# Tuning a nanobody against a Clostridiaceae transcriptional repressor

Target, a transcriptional repressor from a Clostridiaceae bacterium (possibly a single domain): MNIRRQASFAKLLQRHGLKVTGIRLAILDYLSETEDHPSSETIYRTLMEQGIHCVPASIYNNVNVLKEKGVLKDLHLGDTEIRYDAMLEPHSHFYCKKCRRVWNTSIQPPVLEEKILPGFQVDDSELIYHGICSDCLFIEGN

Starting nanobody: DVQLQASGGGSVQAGGSLRLSCVASQNLSSFSSLGWYRQVPGSQRERVALILGDKSKEAGSVEGRFTISRDNAKNSIYLQMNNLKPEDSAVYYCRASGYYEYWGQGTQVTVSS

Here is the predicted structure of the unmutated complex.
């Protein structure tokens, strides 16, 4: 792990009121380098392959704490597997039902006007397109 | 930030072969999708070959002549192009896709009859 990246993640954790631990730094380092929206199981397996020994519950708990503190977002795709996203800027996603890959899109969720849900506290919003990606259409079609 | 460097293009006679290479600045296992595309001036970039997970496929127009492959140890993607035809002349771009999409700078392939 790059020393400057470690220092940057340590500051990020501190800004969110989180203790700086080796597992949290490892999770953030992986999420910063991965080109996927991984599940907790994928994070666990990847860290174990890198020689970071832990039990699955440790990954699950730390990912949940990072999510609760706003360092990560979870993606609700309507199935049993929760995926995690380290990009916090407003954006949307495309979910491919064939390969189960998730893409970022530049389209932002629309701003909810107060008059539509008066007196409600809105904590978050998501915009997810569901379909079949161009790679899957290519692989499956002739 | 991910960088892809494409190479191996050049001029060749029809019926000849070329092998394109694309070197990534980071681990290829980070990407769900790896591919080669080509573009002639005035046309849209077209998919030539794709690796998606453990599956691969080449476009029908090049089936049996081109083969995509990868070497994770070298962080490289290859396109073996055999029995080249003048209509294969184009700029060839490699692509790696995951959290973001990354493109190589392109390498020119020119096939003369």
């Amino acid at each position: 792990m790059n020393i400057r990246r470690q220092a940057s993640f340590a500051k990020l954790l501190q800004r969110h009121g989180l203790k700086v631990t080796g597992i949290r730094l490892a999770i953030l380092d992986y999420l910063s380098e991965t080109e996927d929206h991984p599940s907790s199981e994928t994070i666990y397996r990847t860290l174990m392959e890198q020689g970071i020994h832990c039990v699955p519950a440790s990954i699950y708990n730390n990912v949940n704490v990072l999510k609760e503190k706003g360092v990560l977002k979870d993606l609700h795709l309507g199935d049993t597997e929760i995926r995690y996203d380290a990009m916090l800027e407003p954006h949307s996603h495309f979910y491919c039902k064939k390969c189960r890959r998730v893409w970022n899109t530049s389209i932002q969720p629309p701003v909810l006007e107060e008059k539509i849900l008066p007196g409600f506290q809105v904590d978050d919003s998501e915009l997810i397109y569901h379909g079949i990606c161009s790679d899957c259409l290519f692989i499956e079609g002739n | 930030d991910v960088q892809l460097q494409a190479s191996g293009g050049g001029s060749v006679q029809a019926g000849g072969s070329l092998r394109l290479s694309c070197v990534a600045s980071q681990n290829l296992s980070s990407f769900s999708s790896l591919g080669w595309y080509r573009q002639v001036p005035g046309s849209q970039r077209e998919r030539v070959a794709l690796i998606l997970g453990d599956k691969s496929k080449e476009a029908g127009s090049v089936e049996g002549r081109f083969t995509i492959s990868r070497d994770n140890a070298k962080n490289s993607i290859y396109l073996q192009m055999n029995n080249l035809k003048p209509e294969d002349s184009a700029v060839y771009y490699c692509r790696a896709s995951g959290y973001y999409e990354y493109w190589g700078q392109g390498t020119q392939v020119t096939v003369s009859s």

The site spanned the target's acidic E35–H37 loop, its R101–N104 strand and a helix bearing D135, F138 and I139. The binder's CDR1 and CDR3 met the loop, CDR2 covered the helix, and binder R47 and R95 formed salt bridges with target D135.

Nothing was measured experimentally; all structures and binding effects are computational predictions. Each candidate was built on and compared with the template, the best design so far. Replacements are always in the binder, and numbering is sequential along each chain, not an antibody scheme.

## 1. Y100K

Y100, in CDR3, had no stable contact with the target.

The variant's predicted affinity increased, and it became the template. K100 only grazed target E33, though a positive charge may suit this acidic neighborhood.

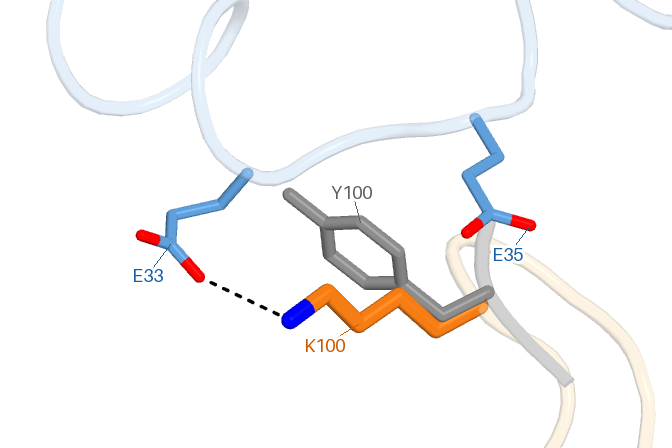
Y100K near target E33 and E35, with the old side chain gray, the new one orange and target residues blue. Here and below, any dashes link polar atoms that lie close in one sampled model; the text counts only contacts that most of the models share.

## 2. S32K + L52I + K55Y + S56T

S32, in CDR1, brushed target R101. In CDR2, L52 lay against target D135, C136 and I139, K55 touched I139 and paired with E140, and S56 skimmed I139.

These replacements greatly improved predicted binding and were carried forward. The pose shifted, and K32 hydrogen-bonded to the backbone of target E35 and V102 while lying along R101–W103. I52 touched target D135, Y55 rested on I139, and T56 made no lasting contact. Lysine's reach between loop and strand plausibly helped, but its contribution was not isolated.

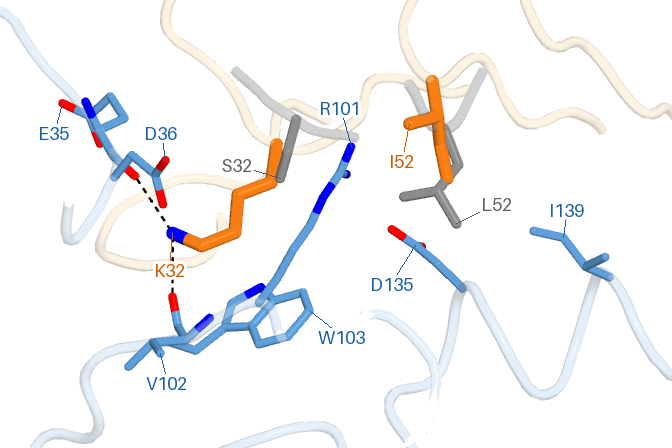
S32K and L52I with target E35, R101–W103, D135 and I139.

## 3. L28I

L28, in CDR1, did not engage the target.

The replacement neither helped nor hurt predicted binding, so the template stayed. I28 also made no steady contact, which probably explains the tolerance.

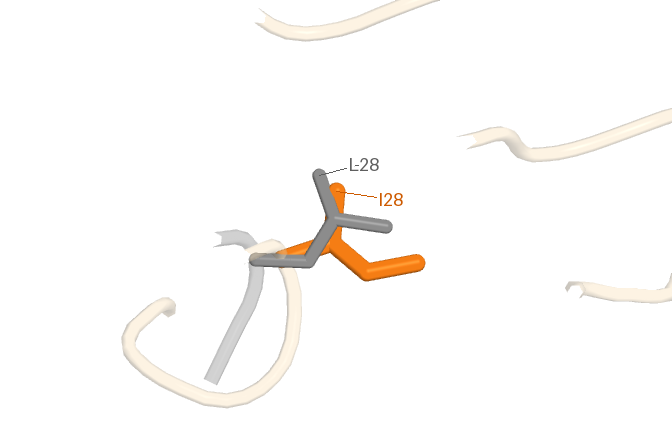
L28I, with no target residue near enough to draw.

## 4. G98T

G98, in CDR3, lightly touched target E35 and W103.

The variant was predicted to be less able to bind. T98's backbone hydrogen-bonded to target R101, but binder S30, F31 and K32 all lost contacts with target E35. A side chain here may crowd CDR1 or restrict a bend that glycine allows.

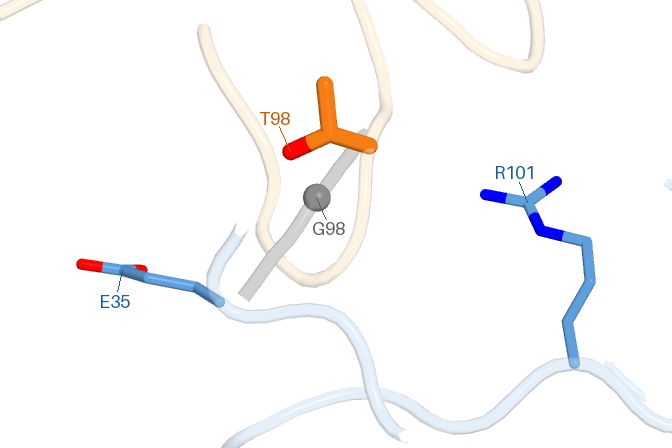
G98T beside target E35 and R101.

## 5. S30G + E101P

S30, in CDR1, shared a backbone hydrogen bond with target E35, and E101, in CDR3, grazed target W103.

Predicted affinity decreased. G30 kept the backbone bond, but P101 had no stable contact, and binder R95 lost its salt bridge to target D135. Proline may have distorted CDR3, or glycine loosened CDR1.

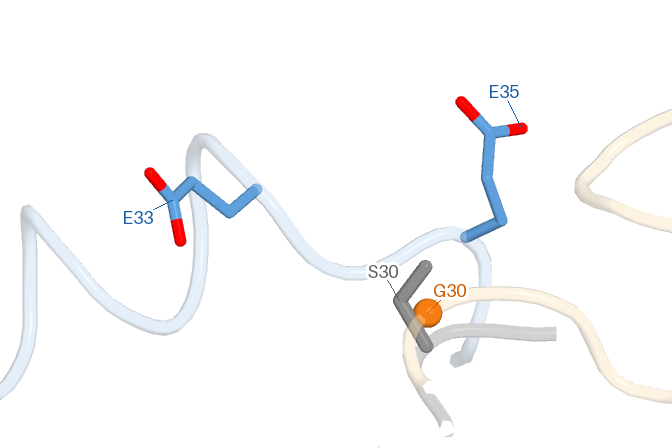
S30G near target E33 and E35.

## 6. Y55R + G98K

Y55 rested on target I139, while G98 sat at the edge of target E35 and W103.

The pair sharply reduced predicted binding. R55 gained a salt bridge with target E140 and K98 a backbone bond to target R101, but the pose moved. The same CDR1 contacts with target E35 vanished as with G98T, casting suspicion on position 98.

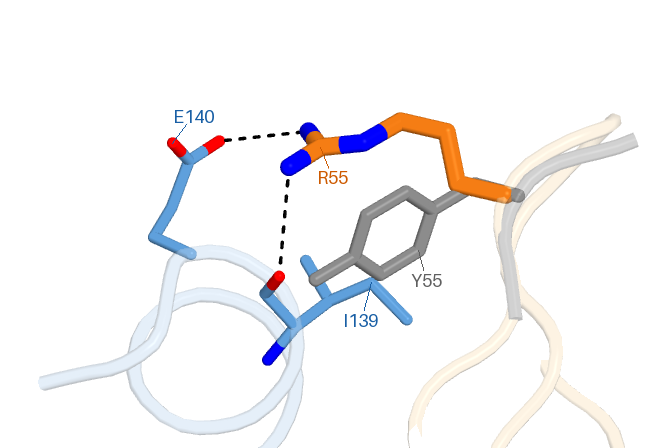
Y55R beside target I139 and E140.

## 7. K32R + S33N

K32 linked the target's loop and strand, and neighboring S33 hydrogen-bonded to target D135.

This combination badly hurt predicted binding, and no reliable pose emerged. Both side chains kept their general chemistry but grew, so space here may be tight.

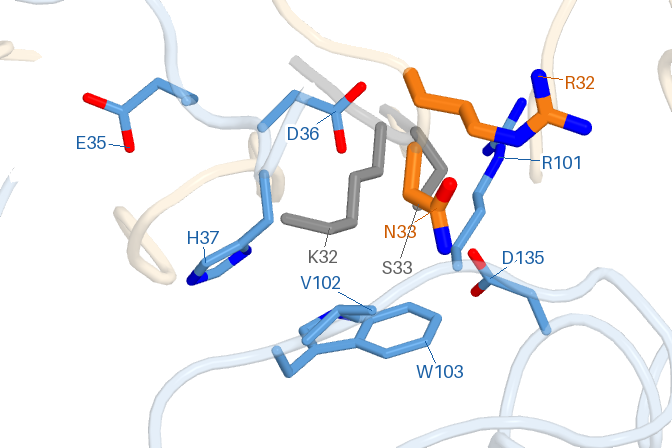
K32R and S33N overlaid on the template's pose, near target E35, R101–W103 and D135.

## 8. S30E + F31I + I52V + Y102M

S30, F31 and CDR3's Y102 all contacted target E35, and I52 touched target D135.

The variant was predicted to be far less able to bind. In a shifted pose, E30 paired with target R45 and V52 touched target D135 and I139, but I31 and M102 disengaged and binder K32 lost its hydrogen bonds. Removing two aromatic rings from target E35 while adding a like charge probably unsettled the interface.

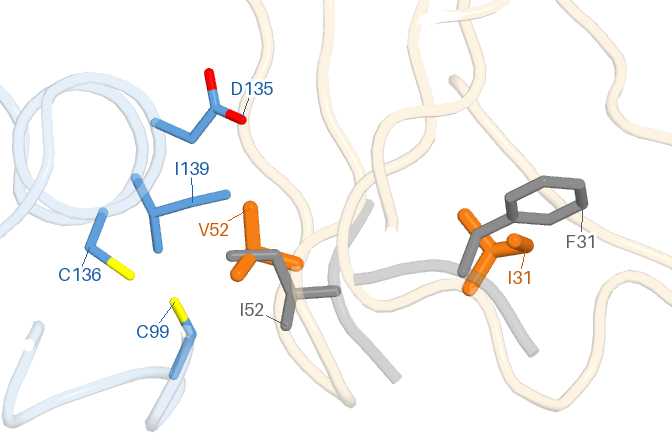
F31I and I52V with target C99, D135, C136 and I139.

## 9. G98Y + Y99W

G98 made only glancing contacts. Y99 nestled among target R4, E35–H37, M87 and N104, with hydrogen bonds to both loop and strand.

Predicted affinity fell. Y98 leaned on target E35, while W99 retained only target E35 and N104. Tryptophan may fit this niche poorly, although losing glycine could also account for the decline.

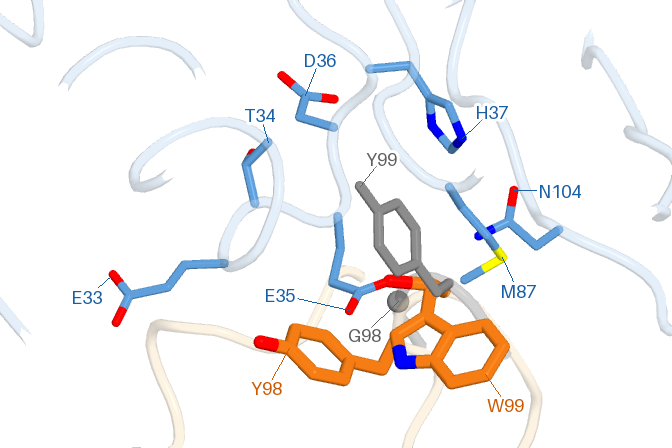
G98Y and Y99W with target E33–H37, M87 and N104.

## 10. Q26D + S30N

In CDR1, Q26 hydrogen-bonded to the backbone of target E33, and S30 to that of target E35.

The pair did essentially nothing to predicted binding and was not kept. D26 brought a like charge near target E35, and N30 rested against that residue. The two original bonds therefore seemed dispensable.

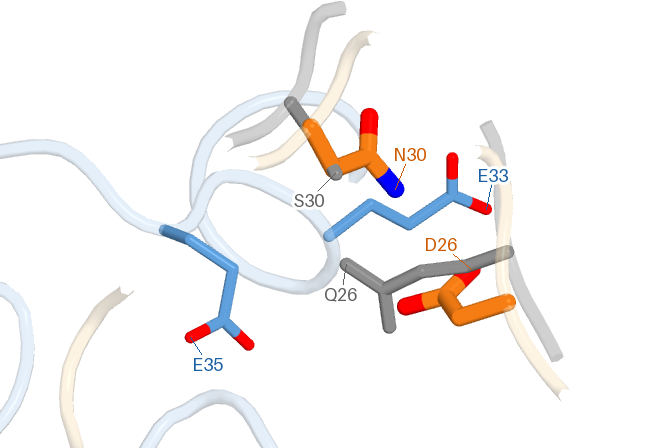
Q26D and S30N near target E33 and E35.

## 11. Y102K

Y102 lay against target E35 and hydrogen-bonded to it.

The replacement hurt predicted binding. K102 found no steady partner, and binder F31 also lost touch with target E35. A well-placed ring and hydroxyl apparently served this glutamate better than a flexible opposite charge.

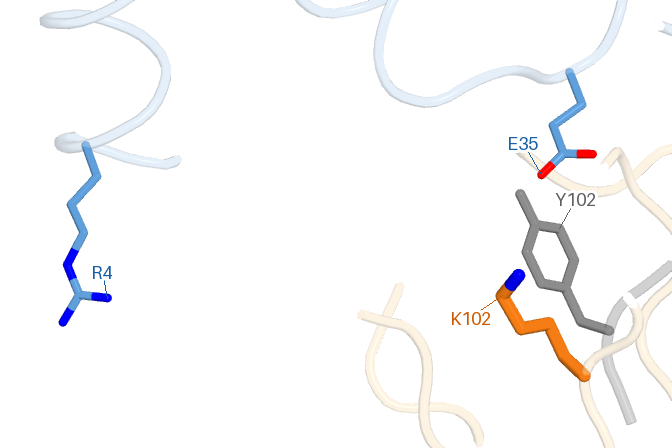
Y102K near target R4 and E35.

## 12. K32S + S33L + G98S + Y99T

K32 and Y99 each spanned the target's loop and strand, S33 bonded to target D135, and G98 brushed target E35 and W103.

The binder was predicted to be much less able to bind, with no dependable pose. Shortening both spanning side chains was a likely cause, though the other replacements may have contributed.

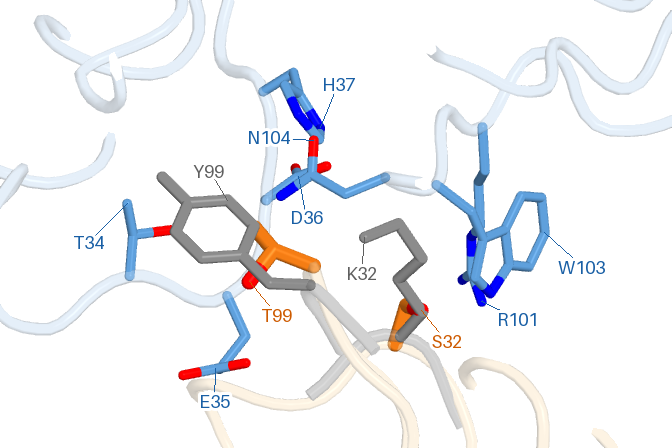
K32S and Y99T overlaid on the template's pose, near target T34–H37, R101, W103 and N104.

## 13. K32S + I52L + Y55K + K100N

K32 held the target's loop and strand, I52 and Y55 touched its helix, and K100 grazed target E35.

Predicted affinity dropped steeply. S32 touched only target R101. L52 regained target C136 and I139, K55 stayed on I139, and N100 still grazed E35. Since the helix remained covered, losing K32's hydrogen bonds was the likeliest explanation.

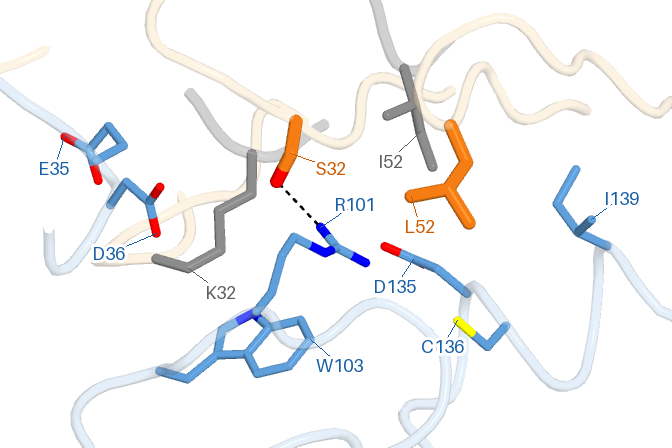
K32S and I52L with target E35, R101, W103, D135, C136 and I139.

## 14. K32S + Y99F

K32 and Y99 both hydrogen-bonded to the backbone of the target's acidic loop.

These replacements greatly reduced predicted binding and left the pose unresolved. K32S had still given a pose in candidate 13, hinting that Y99's hydroxyl mattered too.

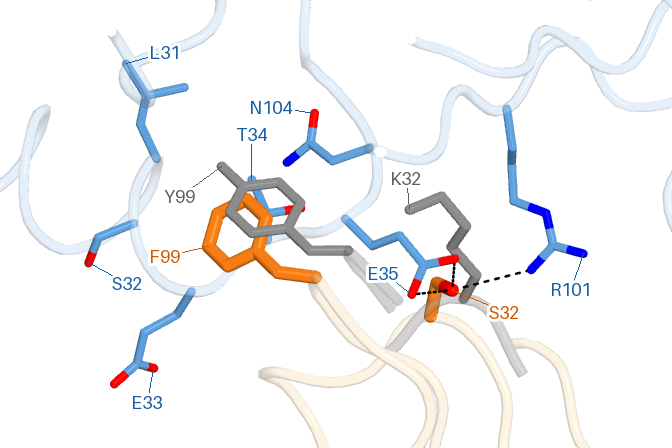
K32S and Y99F with target L31–E35, R101 and N104.

## 15. K100N + E101L

In CDR3, K100 and E101 only skimmed target E35 and W103, respectively.

The pair helped predicted binding and became the template. N100 grazed target N104 and L101 grazed target W103, so contacts did not explain the gain. Position 100 evidently did not require a positive charge.

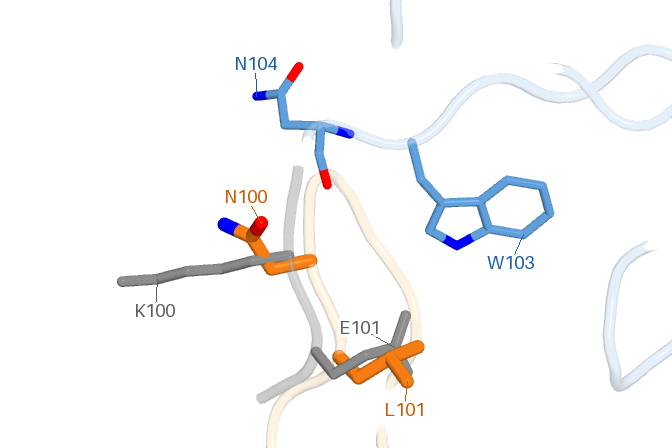
K100N and E101L beside target W103 and N104.

## What the predictions favor

Candidate 15 was the best design, carrying S32K + L52I + K55Y + S56T + Y100N + E101L. It was predicted to bind far better than the start, with moderate confidence in its interface.

Its sequence: DVQLQASGGGSVQAGGSLRLSCVASQNLSSFKSLGWYRQVPGSQRERVALIIGDYTKEAGSVEGRFTISRDNAKNSIYLQMNNLKPEDSAVYYCRASGYNLYWGQGTQVTVSS

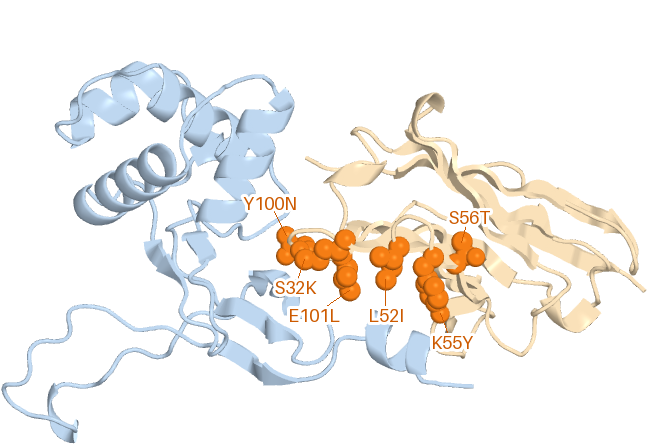
The final complex, with the target pale blue, the binder pale orange and changed side chains as orange spheres.

The predictions favor a binder that links the target's acidic loop to its strand through lysine at 32 and tyrosine at 99, with aromatic F31 and Y102 against target E35. On the helix, binder S33, R47 and R95 supplied polar and positive partners for target D135, while binder L50, Y55, K57 and A59 covered target F138 and I139. Of these helix contacts, R47, L50, K57, A59 and R95 were never varied.

Binder positions 26, 28 and 30 tolerated some change, and 100 and 101 offered room for improvement. The predictions argue against giving G98 a side chain, replacing Y102, or disturbing K32, S33 and Y99, although those three were changed only in combinations. New salt bridges did not compensate when the hold on target E35 was lost.